# Shaping a nanobody against a thioesterase domain-containing protein

Our target is a thioesterase domain-containing protein: MSSPKFSQAAEQLMQLRGLGPLAEKMGIQILELSAERAVATMPVEGNTQPLGVLHGGAHVVLGESLGSFAANVWAHPDKFAVGIEVNASHSKSVTSGTVTAVCTALNLGKTLATHEIVISDESGRRLSTVRITNFLKEKKS

Our starting binder is a nanobody: QVQLVESGGGLVQAEGSLRLSCLVSGDISFSGSVGWYRQAPGKQREFVARIESDGIIDYADSVRGRFTISKDNSKKTLYLQMGSLQPEDTAVYYCRLHYFREYWGQGTQVTVSS

Folding the sequences together gives this model.
């Protein structure tokens, strides 16, 4: 694969800001970012629920973060993305290691952007499926 | 490319002081979480100090009150002022930036003699 991991629009957005304190506290790292595809990781350690498995809400934060950045890449520079709906179906649990999220665009429109995020463990087992819809707003000049 | 380069390490006597610097280069705004970690021989890398992207500062208990983390956004430089140094502070000190992903420097040696 000779394609850059970060699109030109993604690199422009990265110049303007980081992930924000929530994603940073959760250890989320973005490895690839474009409007149509993004990849991120998140450690299980520090993100567990009381019984020691990765918190279901952590999947949602990871998916929303990744999908929102991808939507913002699509919207940049004239618009920005506002998340209006996120859902998740958690299918398997994990207790250690690092999870990988792969975000793909389902629809990149003028008004709405929709992404699906599949989160897997180190062995490739699907743990969760997240979907996010972003509303695309004009930036004020 | 983002690169982190630490400097300011060296040999110092106990109760001495050192100031570490970490220059962040690359085409970024220096807006992520930044921090210092250290690794003593035969031990795991451990947290020392951090400035979160929202400005909250945190220290490991072992250095609280002796070390001060700061940064200069215009120079894209992170600092660690180390005071009241003790032999147990001997380690390689690493700069870390968590922007969109985690970036680490190559480390600078700090050696505190008794």
């Amino acid at each position: 694969m000779s394609s850059p991991k970060f699109s030109q629009a993604a690199e422009q957005l990265m110049q303007l800001r980081g992930l924000g304190p929530l994603a940073e506290k959760m250890g989320i790292q973005i490895l690839e970012l474009s409007a149509e595809r993004a990849v991120a990781t998140m450690p299980v350690e520090g993100n567990t629920q009381p019984l020691g498995v990765l918190h279901g809400g952590a999947h949602v934060v990871l998916g929303e973060s990744l999908g929102s950045f991808a939507a913002n890449v699509w919207a940049h520079p004239d618009k920005f993305a506002v998340g209006i709906e996120v859902n998740a179906s958690h299918s398997k649990s994990v207790t250690s290691g690092t999870v990988t999220a792969v975000c793909t665009a389902l629809n990149l429109g003028k008004t709405l952007a929709t992404h699906e995020i599949v989160i897997s463990d180190e062995s490739g087992r699907r743990l969760s499926t997240v979907r996010i819809t972003n509303f695309l707003k004009e930036k004020k000049s | 490319q983002v690169q982190l380069v630490e400097s300011g390490g060296g040999l110092v006597q106990a109760e001495g002081s050192l100031r570490l610097s970490c220059l962040v280069s690359g085409d970024i705004s220096f807006s992520g979480s930044v921090g210092w970690y250290r690794q003593a021989p035969g031990k795991q890398r451990e947290f020392v100090a951090r400035i979160e992207s929202d400005g909250i500062i945190d220290y490991a208990d072992s250095v609280r009150g002796r070390f001060t983390i700061s940064k200069d956004n215009s120079k894209k430089t992170l600092y660690l002022q180390m005071g009241s140094l003790q032999p147990e502070d001997t380690a390689v000190y690493y700069c870390r930036l968590h922007y969109f992903r985690e970036y680490w420097g190559q480390g600078t040696q700090v050696t505190v003699s008794s």

We number each chain sequentially, without an antibody numbering scheme. The site on the target spans helical residues M14, Q15, L16, P21, A23, E24, K25 and F69, strand residues Q29, I30, L31 and L33, and loop residues F6, R17 to G20, G27 and I28. Every structure and outcome here is computed, and none has been tested at the bench.

## Trial 1: E102I

Introducing E102I into the binder's CDR3 greatly raises its predicted affinity. The starting design has no reliable placement on the target, so we have no old contacts to compare. Now I102 rests against the target's Q29 and hydrogen-bonds to it through its own backbone. Isoleucine favors an extended backbone and carries no charge, which may suit a position beside a target strand. This design becomes the current lead.

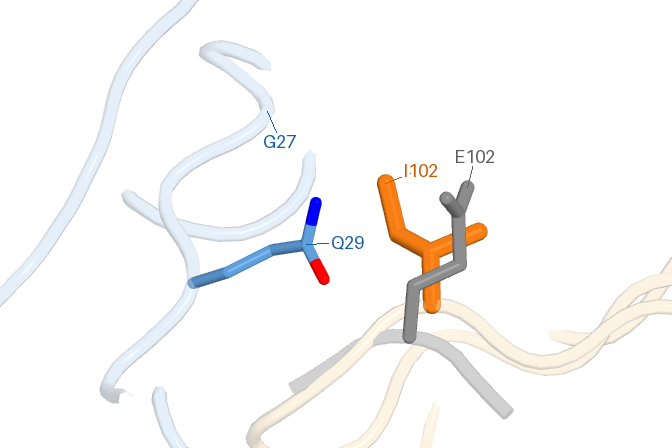
E102I near target residues G27 and Q29, with the old side chain in gray, the new one in orange and the target's residues in blue. Throughout, dashed lines are the polar contacts of just the one model drawn; only those that persist from model to model count as bonds in the text.

## Trial 2: S29V/E52P/Y99F

My guess from the modelling is that S29V/E52P/Y99F strengthens binding. In CDR3, Y99 hydrogen-bonds to the backbone of the target's M14 and R17 and lies against G18; F99 gives up those bonds and rests on R17 and G18. In CDR1, S29 grazes target Q15, and V29 grazes both M14 and Q15. In CDR2, a faint contact from position 52 shifts from target K25 to E24, while binder S53 gains a backbone hydrogen bond to E24. We cannot divide the credit, and all three swaps go forward.

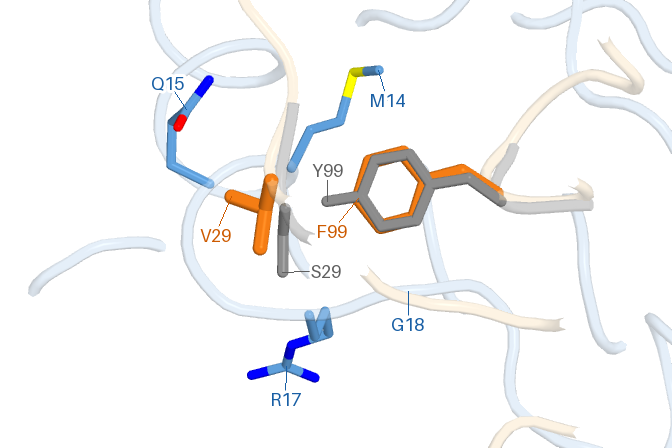
Y99F and S29V, with target residues M14, Q15, R17 and G18.

## Trial 3: V29I

With V29I in place, predicted binding is about the same as for the current lead. Valine only brushes the target's M14 and Q15, whereas isoleucine settles against Q15. Either branched side chain seems acceptable here, but the extra carbon brings no clear benefit, so we keep valine.

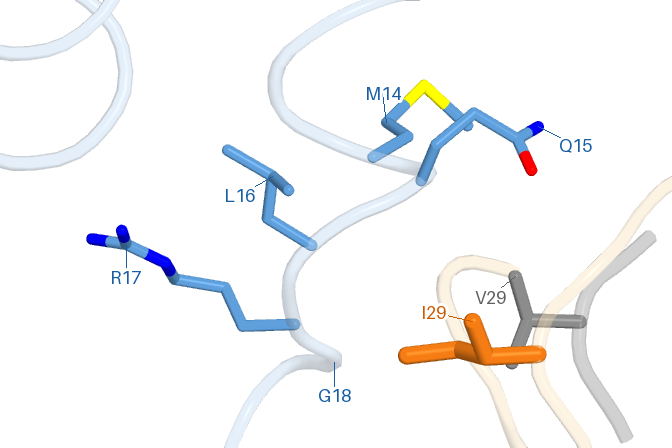
V29I, with target residues M14, Q15, L16, R17 and G18.

## Trial 4: V34M

Swapping in V34M is expected to make the nanobody a stronger binder. Neither residue at this CDR1 position keeps steady contact with the target. Look instead at binder V29, which gains a backbone-to-backbone hydrogen bond with target M14 and now nestles against L16 and R17. I infer that methionine works indirectly, perhaps by changing how the loop is supported. M34 joins the current lead.

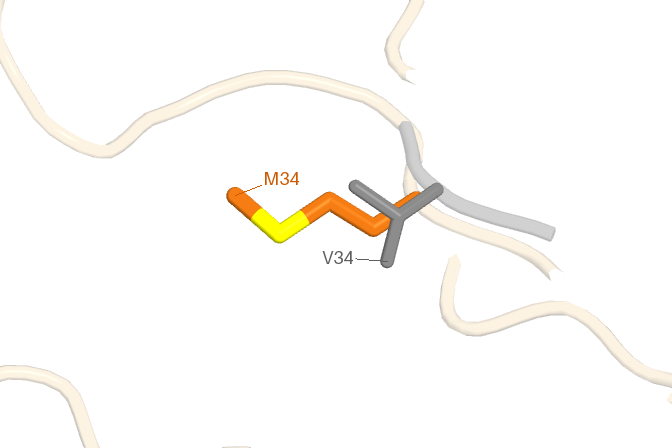
V34M, with no target residue close enough to be drawn.

## Trial 5: I28V

Introducing I28V into CDR1 lowers the predicted affinity. The binder's I28 leans on the target's M14, and the shorter valine makes no lasting contact. Binder V29 also loses its bond to M14 and its contact with R17, and binder D54 loses a salt bridge to target K25. Isoleucine's fit against methionine may help seat the loop, and we retain it.

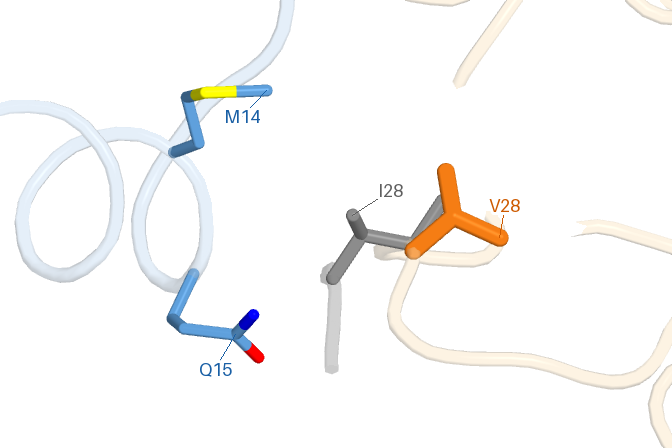
I28V, with target residues M14 and Q15.

## Trial 6: S31N

My guess, going by the prediction, is that S31N weakens binding sharply. In CDR1, serine just grazes the target's G18, while asparagine skims L16, R17 and G18. Meanwhile, binder V29 loses its bond to M14 and its hold on L16 and R17. The larger amide may crowd this spot and displace the loop, so S31 stays.

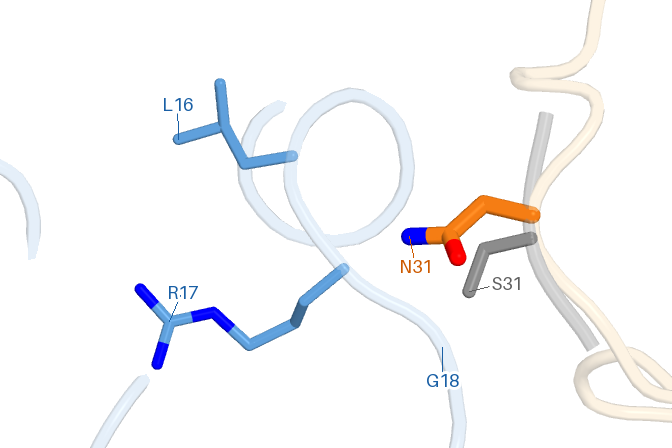
S31N, with target residues L16, R17 and G18.

## Trial 7: D54E

With D54E in place, modelled binding is essentially level with the current lead. In CDR2, aspartate sits against the target's P21 and forms a salt bridge with K25. The longer glutamate keeps the P21 contact but not the bridge, and binder S33 slips off target E24. Notice that the charge pair appears dispensable, at least here. With nothing gained, we keep D54.

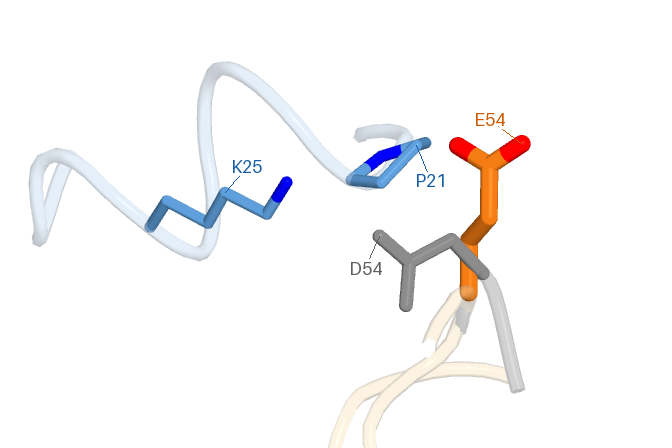
D54E, with target residues P21 and K25.

## Trial 8: F99V

Swapping in F99V is predicted to leave a much weaker binder. In the current lead, the F99 ring lies across the target's M14, R17 and G18, whereas valine only brushes G18 and L19. Binder V29 loses its M14 bond and L16 contact, and binder F100 trades target F6 for R17. Binder D27 gains a backbone hydrogen bond to Q15, which evidently does not compensate. Being hydrophobic seems insufficient without the ring's breadth, so F99 remains.

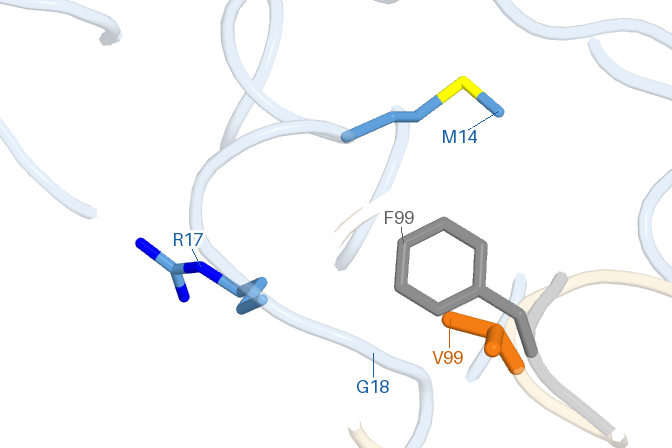
F99V, with target residues M14, R17 and G18.

## Trial 9: G32P

Introducing G32P into CDR1 cuts the computed affinity steeply. Glycine lightly touches the target's E24, and proline has no steady contact. Binder F30 reaches target R17 and binder H98 reaches L19, but V29 loses its M14 bond and its contacts with L16 and R17. Proline restricts the backbone, and this loop may need a shape that glycine allows. We keep G32.

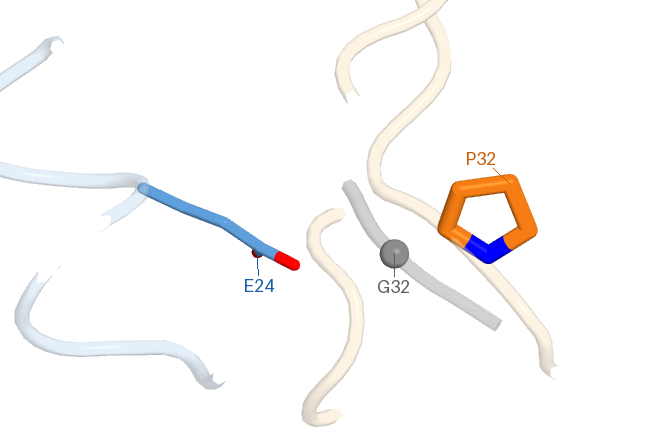
G32P, with target residue E24.

## Trial 10: F99K

My guess from the model is that F99K weakens binding greatly. Where phenylalanine covers the target's M14, R17 and G18, lysine merely skims L19. Binder H98 and F100 pick up L19 and R17 respectively, while V29 loses its M14 bond and parts from Q15 and L16. A positive charge near R17 may be unwelcome, but neutral valine also fares badly, so the missing ring is the simpler explanation. The current lead stands.

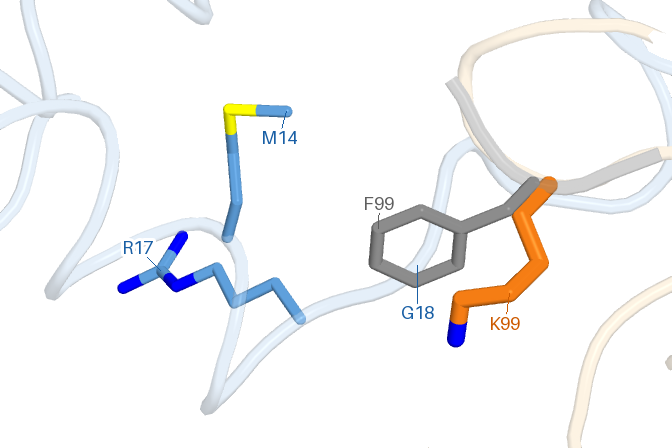
F99K, with target residues M14, R17 and G18.

## Trial 11: S53N

With S53N in place, predicted binding is weaker than for the current lead. In CDR2, serine hydrogen-bonds to the target's E24. Asparagine can donate hydrogen bonds too, yet here it only grazes G20, P21 and E24. Binder S33 loses its E24 contact, and D54 its bridge to K25. Geometry probably matters as much as polarity, and we stay with serine.

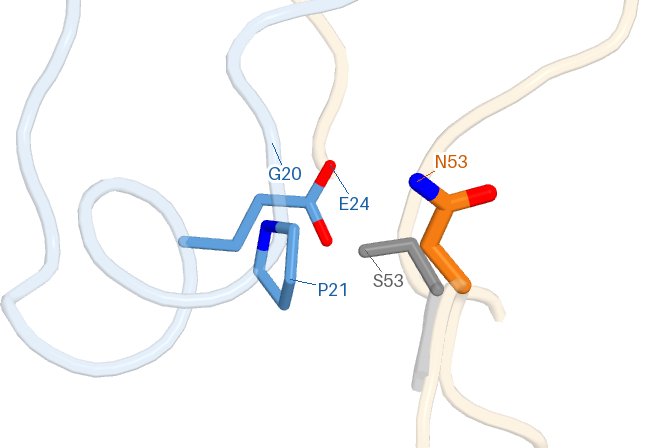
S53N, with target residues G20, P21 and E24.

## Trial 12: I28L/V29M/S53P

Swapping in I28L/V29M/S53P is expected to leave a far weaker binder. In CDR1, L28 lacks isoleucine's contact with target M14, and M29 retains only Q15 from valine's hold on M14 through R17. In CDR2, proline cannot donate serine's hydrogen bond and hardly meets E24. Binder S33 and D54 also lose their contacts, though H98 gains target L19. Both loops are disturbed, so we cannot blame a single swap, and none goes forward.

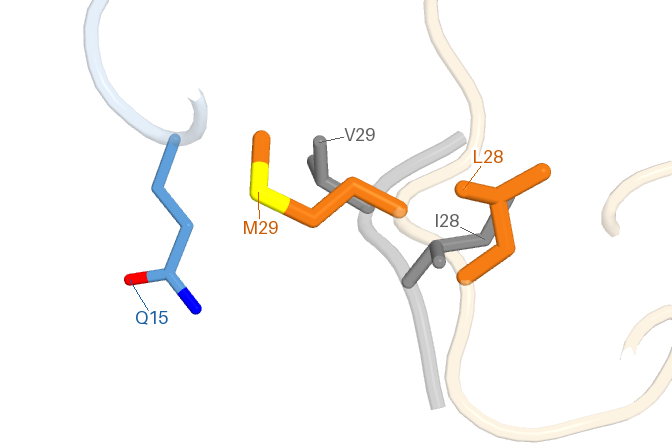
V29M and I28L near target residue Q15, with the old binder laid onto the new pose.

## Trial 13: S53G

Introducing S53G lowers the predicted affinity by a wide margin. Serine's hydrogen bond to the target's E24 gives way to a glancing contact. Binder S33 also loses E24, and binder F100 loses target F6. Since a larger residue and a smaller one both fall short, I infer that serine's short hydroxyl side chain suits this spot, though glycine's flexibility may add to the loss. S53 stays.

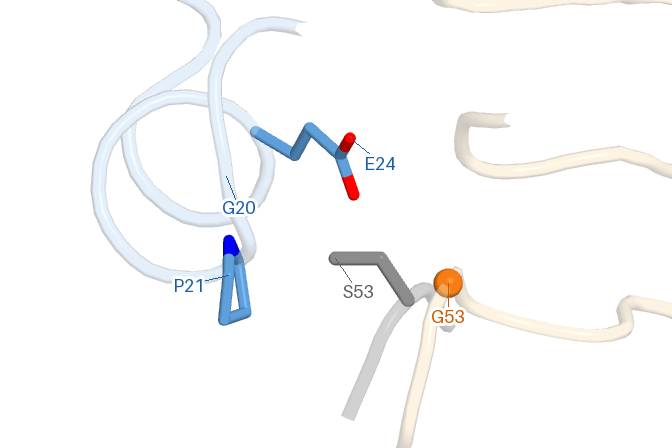
S53G, with target residues G20, P21 and E24.

## Trial 14: S33T/S53F/F99M

My guess, on the computed evidence, is that S33T/S53F/F99M weakens binding severely. In CDR1, T33 hydrogen-bonds to the target's E24, where serine simply rests against it. But F53 loses the E24 bond and all steady contact, and M99 only brushes M14 and L19 instead of covering M14, R17 and G18. Binder D27 gains a backbone bond to Q15, while V29 loses M14 and R17, and D54 loses P21. The losses at 53 and 99 echo earlier trials, but threonine's own effect remains unknown. We keep the current lead.

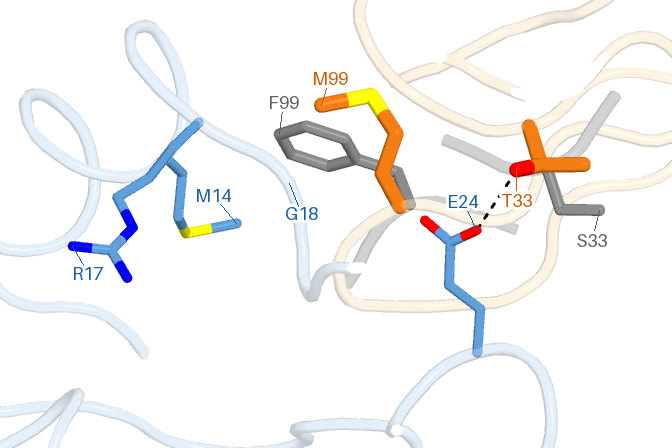
F99M and S33T, with target residues M14, R17, G18 and E24.

## Trial 15: D27I/I28W/F100T

With D27I/I28W/F100T in place, modelled binding is far weaker than for the current lead. In CDR3, F100 nestles among the target's F6, M14, G18, L19, I30 and F69. Threonine keeps the backbone hydrogen bond to I30 but otherwise meets only M14 and F69. In CDR1, I27 grazes Q15, much as aspartate does, and W28 rests on Q15 instead of M14. Binder V29 loses its M14 bond and R17 contact. Underfilling that hydrophobic patch is a plausible cause, but no swap is isolated, and we carry none forward.

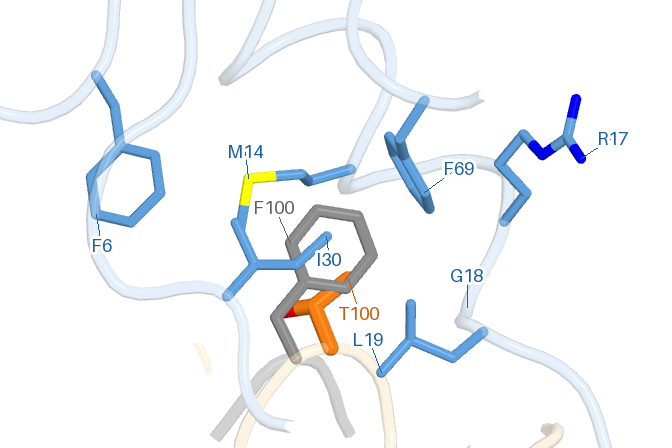
F100T, with target residues F6, M14, R17, G18, L19, I30 and F69.

## What this target wants

Our best design comes from trial 4 and carries S29V/V34M/E52P/Y99F/E102I. It has a confidently modelled interface and is predicted to bind far better than the start.

Here is its sequence: QVQLVESGGGLVQAEGSLRLSCLVSGDIVFSGSMGWYRQAPGKQREFVARIPSDGIIDYADSVRGRFTISKDNSKKTLYLQMGSLQPEDTAVYYCRLHFFRIYWGQGTQVTVSS

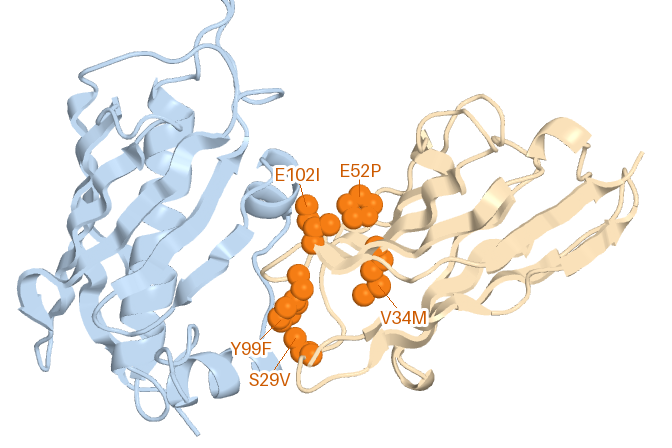
The whole final complex, with the target in pale blue, the binder in pale orange and side chains that differ from the start as orange spheres.

In CDR3, the predictions favor an aromatic ring at 99, over the target's M14, R17 and G18, and isoleucine over glutamate at 102, beside Q29. F100 fills the hydrophobic patch and bonds to the backbone of I30, though it is never changed alone. Two untested binder residues also make contact: H98 meets E24 and G27 and bonds to the backbone of target I28, and R101 rests on L31.

In CDR1, they favor isoleucine at 28 against target M14, valine or isoleucine at 29, small residues at 31 and 32, and methionine at 34 as indirect support. In CDR2, they favor serine at 53 for its bond to target E24, while 54 accepts either acidic residue beside P21.

The predictions argue against losing the ring at 99, shortening 28, replacing serine at 53, or placing asparagine at 31 or proline at 32. Above all, watch the backbone bond between binder V29 and target M14: it appears with a predicted gain and vanishes in most of the designs predicted to bind more weakly.